Shaping an antibody against Immunity protein 8

The starting design is an antibody Fv directed at Immunity protein 8 from Rhodobacterales. All structures and outcomes here are computed predictions, not measurements.

Target: MDEVTLVKTRLQAGIWEGELYVPDTATDLPEIEVTYLDQPVQGHTLTEDPERDGVWFFRFVVPSEMINDGVQTFLMTERETGRVLNSLSMIAGEGLSEDIRAEMDLLRQELDLLKRAFRRHCVETGSH

Starting design: VH: QVQLVQSGAEVKKPGSSVKVSCKASGGTFKNYYYHWVRQAPGQGLEWIGRIAPRSGETNYNQKFKGRATITADKSTSTAYMELSSLRSEDTAVYYCARGSANSSGALDYWGQGTLVTVSS VL: QIQLTQSPSSLSASVGDRVTITCSASSSVRYIYWYQQKPGKAPKAWIYYTSSLYSGVPSRFSGSGSGTDYTLTISSLQPEDFATYYCQQDNKDSLTFGGGTKVEIK

Predicted complex (target, then binder):
Amino acid sequence: MDEVTLVKTRLQAGIWEGELYVPDTATDLPEIEVTYLDQPVQGHTLTEDPERDGVWFFRFVVPSEMINDGVQTFLMTERETGRVLNSLSMIAGEGLSEDIRAEMDLLRQELDLLKRAFRRHCVETGSH
Amino acid sequence: QVQLVQSGAEVKKPGSSVKVSCKASGGTFKNYYYHWVRQAPGQGLEWIGRIAPRSGETNYNQKFKGRATITADKSTSTAYMELSSLRSEDTAVYYCARGSANSSGALDYWGQGTLVTVSS
Amino acid sequence: QIQLTQSPSSLSASVGDRVTITCSASSSVRYIYWYQQKPGKAPKAWIYYTSSLYSGVPSRFSGSGSGTDYTLTISSLQPEDFATYYCQQDNKDSLTFGGGTKVEIK
Repeated sequence: MDEVTLVKTRLQAGIWEGELYVPDTATDLPEIEVTYLDQPVQGHTLTEDPERDGVWFFRFVVPSEMINDGVQTFLMTERETGRVLNSLSMIAGEGLSEDIRAEMDLLRQELDLLKRAFRRHCVETGSH
Repeated sequence: QVQLVQSGAEVKKPGSSVKVSCKASGGTFKNYYYHWVRQAPGQGLEWIGRIAPRSGETNYNQKFKGRATITADKSTSTAYMELSSLRSEDTAVYYCARGSANSSGALDYWGQGTLVTVSS
Repeated sequence: QIQLTQSPSSLSASVGDRVTITCSASSSVRYIYWYQQKPGKAPKAWIYYTSSLYSGVPSRFSGSGSGTDYTLTISSLQPEDFATYYCQQDNKDSLTFGGGTKVEIK
């Protein structure tokens, strides 16, 4: 059972472009949502490729007000399942290479803590 | 360019059935959801249901479940809606509409409508 | 099933007026879609994802809101804006429309 995939092709001038591959075994075209810190961000489009069946051009315009110092991460998710298809991390400002590594470590730590807290919650409530 | 062309107006007796067609052009038919929406005279819009032609999966407004049957023929790029056990309150204009690529519930393109009149 | 209540059911306003139509959901929805319908015509897609205008929709139209409360605003009403406007939601189990708001130009 092949999954829907979103593959980046280009990021230029604040526009993230990709190709969405919808296998013949997929039942429906998935709804794609772009989020920043779990909040929906508008401005993406999905356009059928007239030359390739099951291929869609995905285009997301990064809101200019969200281009700040540090790291901003946008997730492209399948709305119904929450499955992450792709992401965009934008890094700007002074000391980008140091800032990138530090922000990634911090995000991984926060995610690990959240995962552990969630699993602990499920054990304590008996939800398995 | 996207077009949805529906079958012509119908006059039906109570207790009978009607089947309305919606031929789609301008896009790959199987890739979009097709919805049916009706509007009684002087009234608002009422969703009947939808079909995904790729899978044949349907989803109905509970009000019409058991009376409405939505089908699709990929070979003719045509969606159909059949409503059975017709009553006078089923008199309405019946629209087909195509869901968007971005959201299957955003109804981007609409057919011209088909008037179905149910009278004894 | 989520009920959408539009307010007002009708209104009459002058050319140039700012017009606001509200759409209230019985429970939280993610997005509201708006449609314009003129007498004897099929509805036209107007606004998607709460605030995004379809191609060809004049910039005087805007949409906003979140949770249960949504609005459509016409910043400067024009004679061609005479129509009925419907809000709509889709929670995947069912799709529902508001009752409509008829806008009349004085």

Numbering is sequential along each chain. Antibody residues are marked heavy or light, and all others belong to the target.

The antibody sits on an acidic surface. Heavy Thr28, Asn31 and Tyr32 hydrogen-bond to target Glu48, heavy Ala101 rests against Leu46 and Trp56, and heavy Ser103 and Ser104 bond to target Glu31. Light Arg30 and Tyr31 hold target Glu33, while light Tyr49 lies against Gln42 and His44. This design is the first running best.

What would you expect from serine in place of heavy Tyr33 and valine in place of heavy Asn102?

Prediction: Roughly unchanged binding, so the starting design stays. Heavy Tyr33 only grazes Asp28, leaving serine little to lose. Valine trades hydrogen bonds to the backbone of His44 and Leu46 for packing along the same strand, perhaps an even exchange.

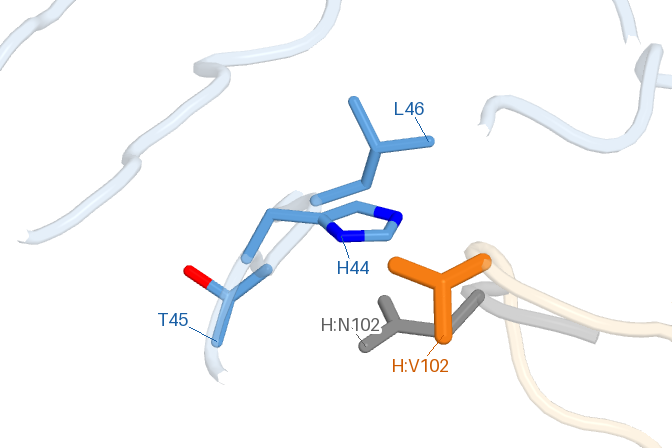
Valine (orange) in place of heavy Asn102 (gray), with target His44, Thr45 and Leu46 (blue). These views use one predicted model apiece and draw its polar contacts as dashes; only those that persist from model to model count as bonds in the text.

How is the interaction altered by valine in place of heavy Thr28, isoleucine in place of heavy Glu57 and histidine in place of heavy Ser103?

Prediction: It is diminished, and the mutant is dropped. Valine still reaches Glu48 through its backbone and by packing, and isoleucine removes a negative charge near Asp28. However, histidine loses the bond to Glu31, and heavy Asn102 loses its bond to His44. These losses may outweigh the charge relief.

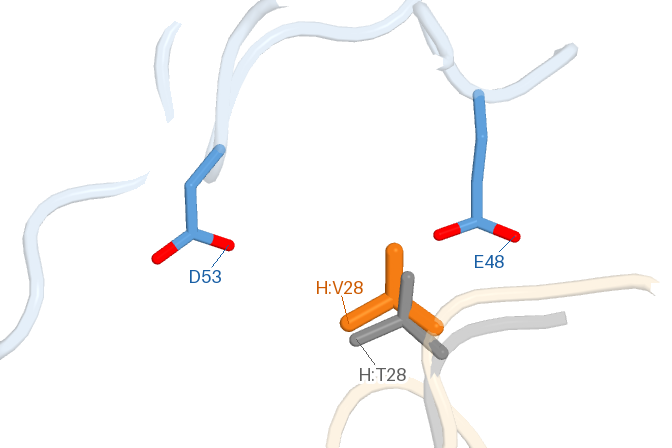
Valine in place of heavy Thr28, with target Glu48 and Asp53.

Is leucine in place of heavy Ala52 an improvement or a regression?

Prediction: Neither; it performs on par, and the running best stands. Alanine hardly reaches Asp28, whereas leucine lies against Asp28 and Leu29, and heavy Ser55 gains a bond to the Thr27 backbone. Possibly offsetting this, light Asp90 comes near the like-charged Glu31 and heavy Asn102 loses its His44 bond.

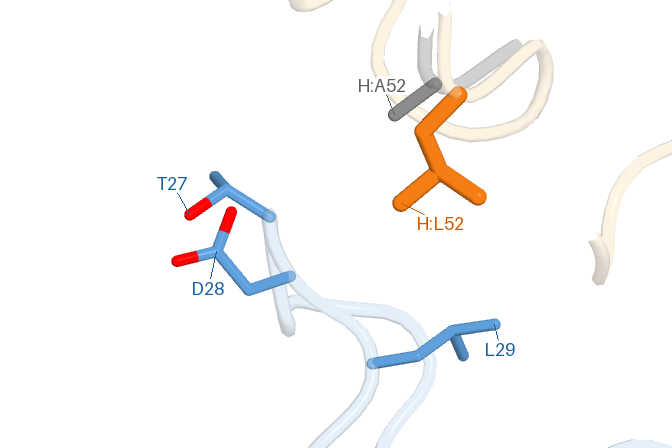
Leucine in place of heavy Ala52, with target Thr27, Asp28 and Leu29.

What would you expect from glutamine in place of both heavy Tyr32 and light Ser51, with histidine in place of light Lys92?

Prediction: Much weaker binding, likely, with no reliable placement on the target. The original light residues make only glancing contact, while heavy Tyr32 bonds to Glu48 and leans on Trp56. Losing its ring is a plausible cause, though not an isolated one.

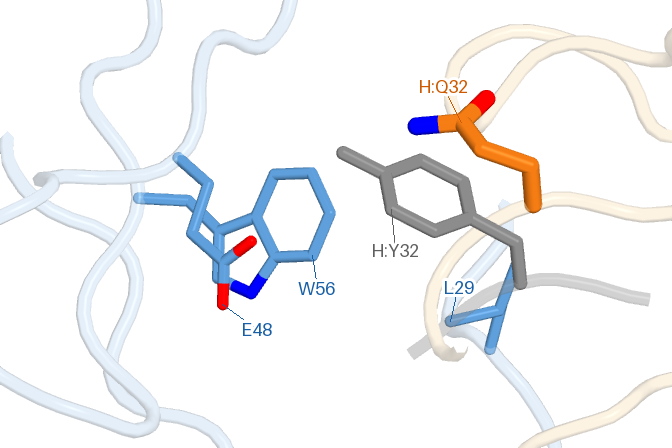
Glutamine in place of heavy Tyr32, with target Leu29, Glu48 and Trp56.

How do valine in place of heavy Tyr33 and glutamate in place of light Arg30 alter the interaction?

Prediction: It is greatly diminished, and no convincing complex forms. Light Arg30 makes a salt bridge with Glu33, so glutamate would set acid against acid. Since an earlier mutant tolerates losing heavy Tyr33, the charge reversal is the likelier cause.

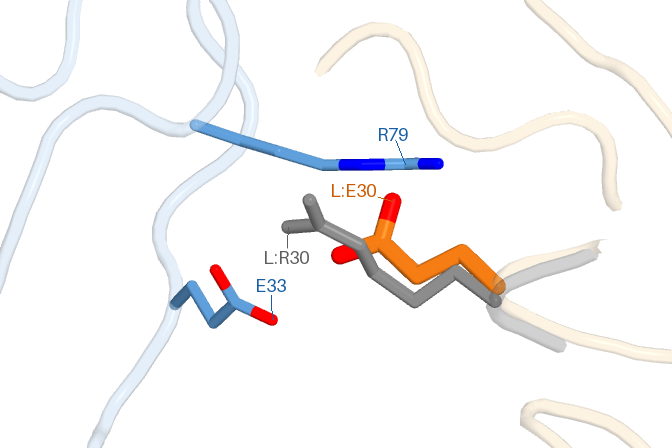
Glutamate in place of light Arg30, overlaid on the earlier pose, with target Glu33 and Arg79.

Is a mutant with leucine in place of heavy Ala52, threonine in place of heavy Asn102 and proline in place of heavy Ser104 an improvement or a regression?

Prediction: An improvement, and all three changes enter the running best. Leucine again covers Asp28 and Leu29, and heavy Ser55 again bonds to Thr27. Threonine keeps the bond to the Leu46 backbone and rests on His44. Proline exchanges a backbone bond to Glu31 for packing and may stiffen the loop. Leucine alone is neutral, so the gain seems to need at least one of its companions.

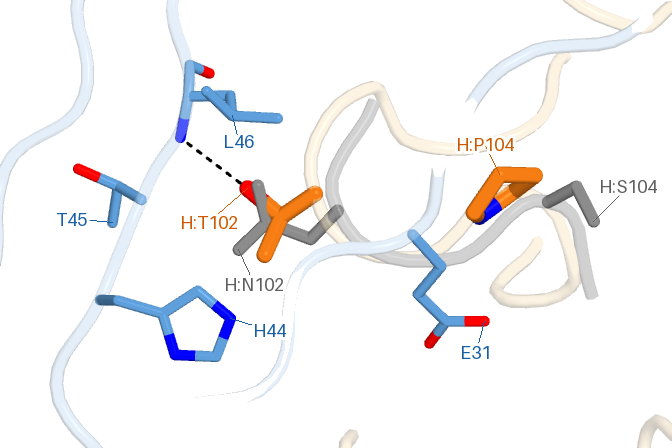
Threonine in place of heavy Asn102 and proline in place of heavy Ser104, with target Glu31, His44, Thr45 and Leu46.

What would you expect from proline in place of heavy Ser55?

Prediction: Weaker binding, likely, so serine stays. Proline still touches Thr27 but cannot donate a hydrogen bond to its backbone. It apparently offers too little new packing to repay that loss.

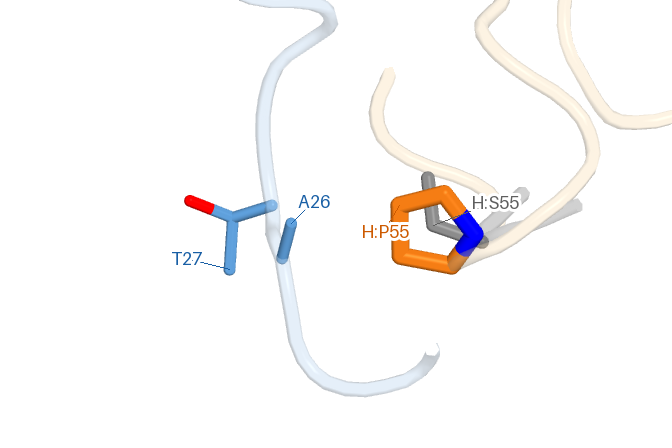
Proline in place of heavy Ser55, with target Ala26 and Thr27.

How do tryptophan in place of heavy Ala101 and histidine in place of light Arg30 alter the interaction?

Prediction: It is sharply diminished, leaving the antibody's position uncertain. Alanine fits against Trp56, where a bulky ring may lack room. Histidine, shorter than arginine and mostly neutral, would probably forfeit the Glu33 salt bridge. Either change could be responsible.

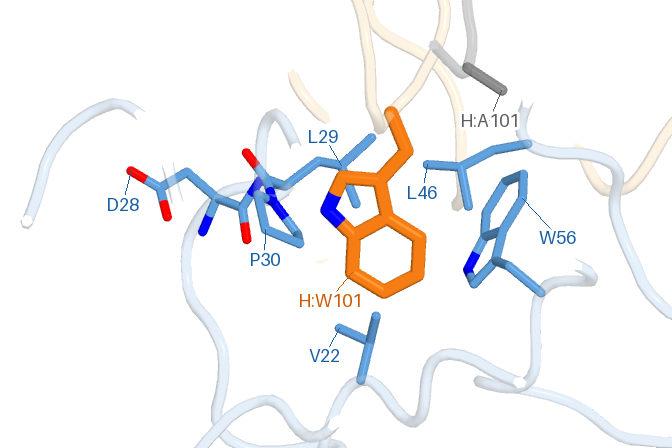
Tryptophan in place of heavy Ala101, overlaid on the earlier pose, with target residues including Leu29, Leu46 and Trp56.

Is a mutant with asparagine in place of both heavy Thr28 and light Lys92, plus glutamine in place of light Tyr31, an improvement or a regression?

Prediction: A large regression, with no dependable bound arrangement. In the running best, heavy Thr28 bonds to Glu48, light Tyr31 bonds to Glu33 and lies against Pro40 and Arg79, and light Lys92 now forms a salt bridge with Asp28. All are put at risk together, so the blame cannot be divided.

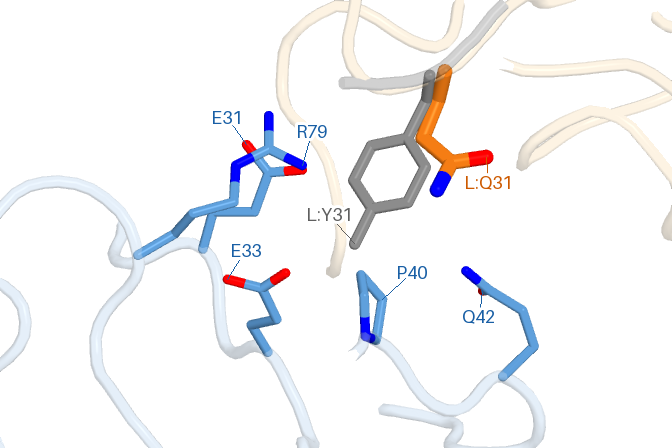
Glutamine in place of light Tyr31, with target residues including Glu33, Pro40 and Arg79.

What would you expect from phenylalanine in place of heavy Ser55 and tyrosine in place of light Lys92?

Prediction: Far weaker binding, probably, with no settled fit. Phenylalanine lacks serine's hydroxyl for bonding to Thr27, and tyrosine removes a positive charge that pairs with Asp28 and lies beside Glu80. This mutant alone cannot separate the two effects.

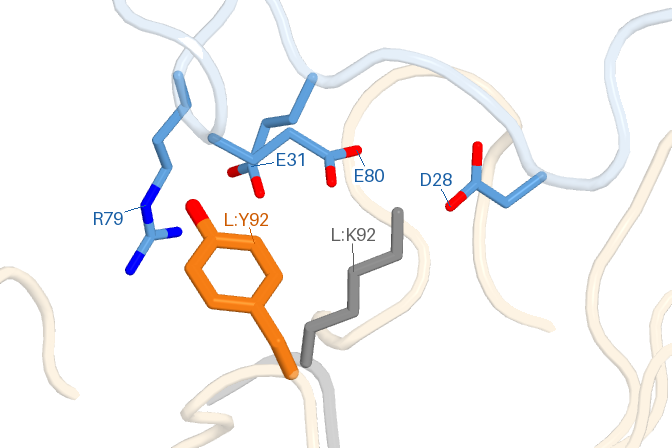
Tyrosine in place of light Lys92, overlaid on the earlier pose, with target Asp28, Glu31, Arg79 and Glu80.

How do histidine in place of light Asp90 and tyrosine in place of light Asp93 alter the interaction?

Prediction: It is enhanced, and both changes are carried forward. Histidine removes a negative charge beside Glu31 and bonds through its backbone to Arg79, while the backbone of light Lys92 gains a bond to Glu80. Light position 93 has no lasting contact before or after. Shedding acidic side chains plausibly suits this acidic surface.

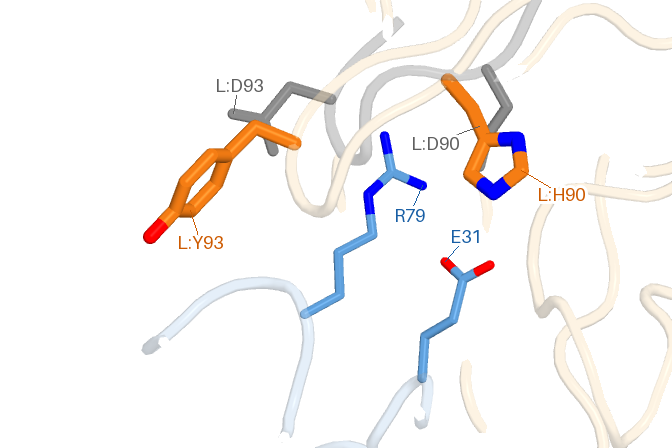
Histidine in place of light Asp90 and tyrosine in place of light Asp93, with target Glu31 and Arg79.

Is phenylalanine in place of heavy Ser55, by itself, an improvement or a regression?

Prediction: An improvement, giving a new running best. The Thr27 hydrogen bond goes, but the ring spreads across Val22, Asp24, Ala26, Thr27 and Asp28. This broad packing seems to repay the loss as proline's does not. It also points to the light Lys92 change as the problem in the earlier pairing, although the light chain has since changed.

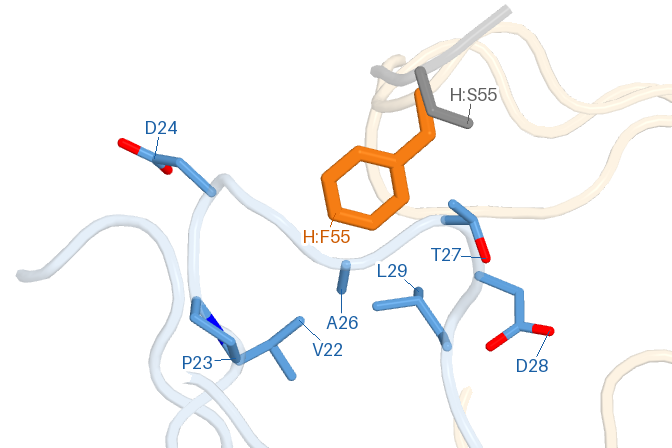
Phenylalanine in place of heavy Ser55, with the target loop between Val22 and Leu29.

What would you expect from tyrosine in place of heavy Asn31?

Prediction: Much weaker binding, likely, and no trustworthy placement. Asparagine sits against Trp56. An aromatic partner might seem attractive there, but the larger ring may crowd the site.

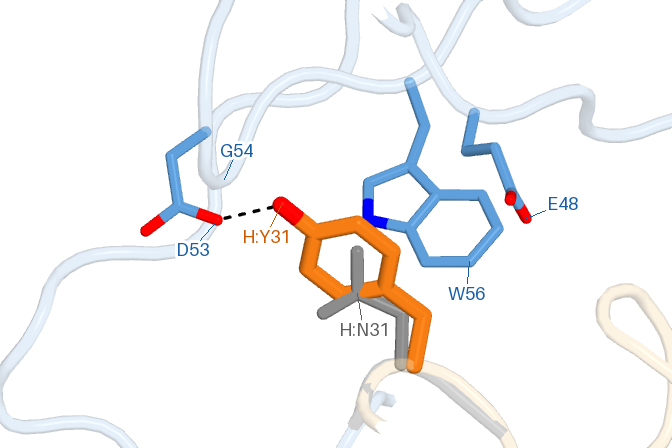
Tyrosine in place of heavy Asn31, with target Glu48, Asp53, Gly54 and Trp56.

How do tyrosine in place of light Arg30 and threonine in place of light Ser51 alter the interaction?

Prediction: It is severely diminished, and the complex is poorly defined. Tyrosine cannot reproduce the Glu33 salt bridge, and threonine's extra methyl may disturb the bond light Ser51 now makes with Gln42. Every mutant replacing light Arg30 fares badly, though none changes it alone.

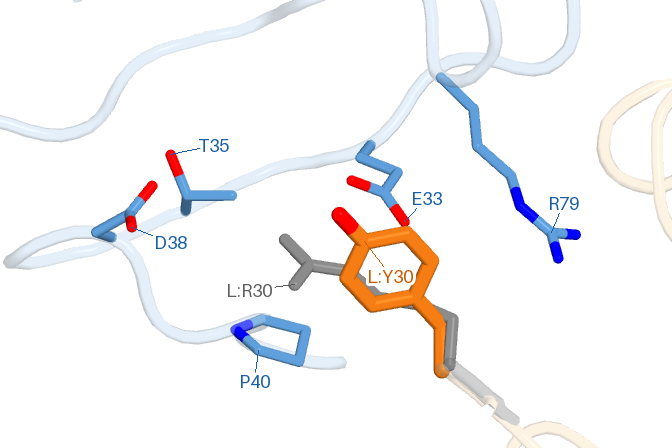
Tyrosine in place of light Arg30, overlaid on the earlier pose, with target residues including Glu33, Pro40 and Arg79.

Is a mutant with aspartate in place of heavy Thr28 and tyrosine in place of both heavy Phe55 and heavy Ala101 an improvement or a regression?

Prediction: A large regression, with no clear binding position. Aspartate would bring negative charge to Glu48, where threonine makes a hydrogen bond. One tyrosine adds a hydroxyl to the ring covering the Val22 loop, and the other adds bulk where alanine meets Leu46. Any of these could contribute.

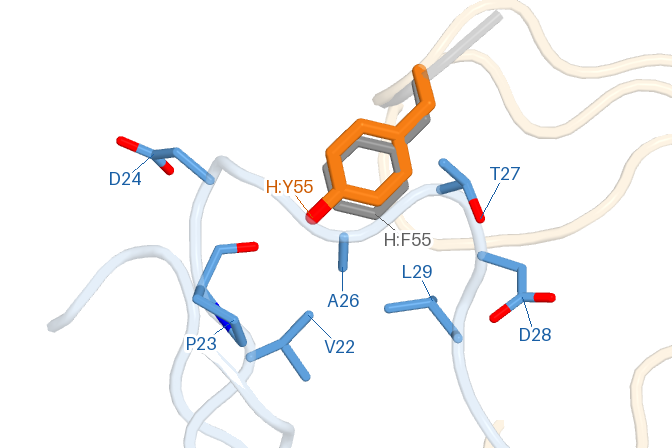
Tyrosine in place of heavy Phe55, overlaid on the earlier pose, with the target loop between Val22 and Leu29.

The overall best carries heavy Leu52, Phe55, Thr102 and Pro104 with light His90 and Tyr93. It is predicted to bind far better than the start, with a confidently modelled interface.

Final design: VH: QVQLVQSGAEVKKPGSSVKVSCKASGGTFKNYYYHWVRQAPGQGLEWIGRILPRFGETNYNQKFKGRATITADKSTSTAYMELSSLRSEDTAVYYCARGSATSPGALDYWGQGTLVTVSS VL: QIQLTQSPSSLSASVGDRVTITCSASSSVRYIYWYQQKPGKAPKAWIYYTSSLYSGVPSRFSGSGSGTDYTLTISSLQPEDFATYYCQQHNKYSLTFGGGTKVEIK

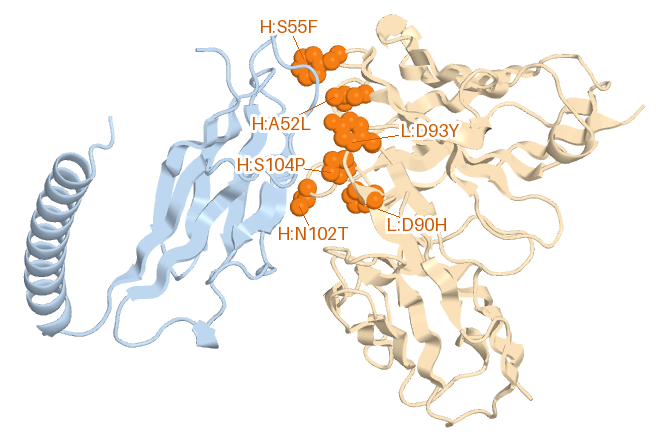
The final complex, with the target pale blue, the antibody pale orange and the changed side chains as orange spheres.

The predictions favor meeting this target's acids with positive charges and hydrogen-bond donors: light Arg30 and Tyr31 at target Glu33, light Lys92 at Asp28, heavy Ser103 and light His90 at Glu31, and heavy Thr28 and Tyr32 at target Glu48. They also favor nonpolar cover for the loop from Val22 to Leu29, most clearly by heavy Phe55. Heavy Leu52 helps as part of a set, with heavy Thr102 bonding to the Leu46 backbone and heavy Pro104 resting on Glu31.

They argue against acidic side chains near the target's glutamates, against giving up hydrogen bonds without gaining packing, and against large rings near Trp56 and Leu46, where heavy Asn31 and probably heavy Ala101 are best left small.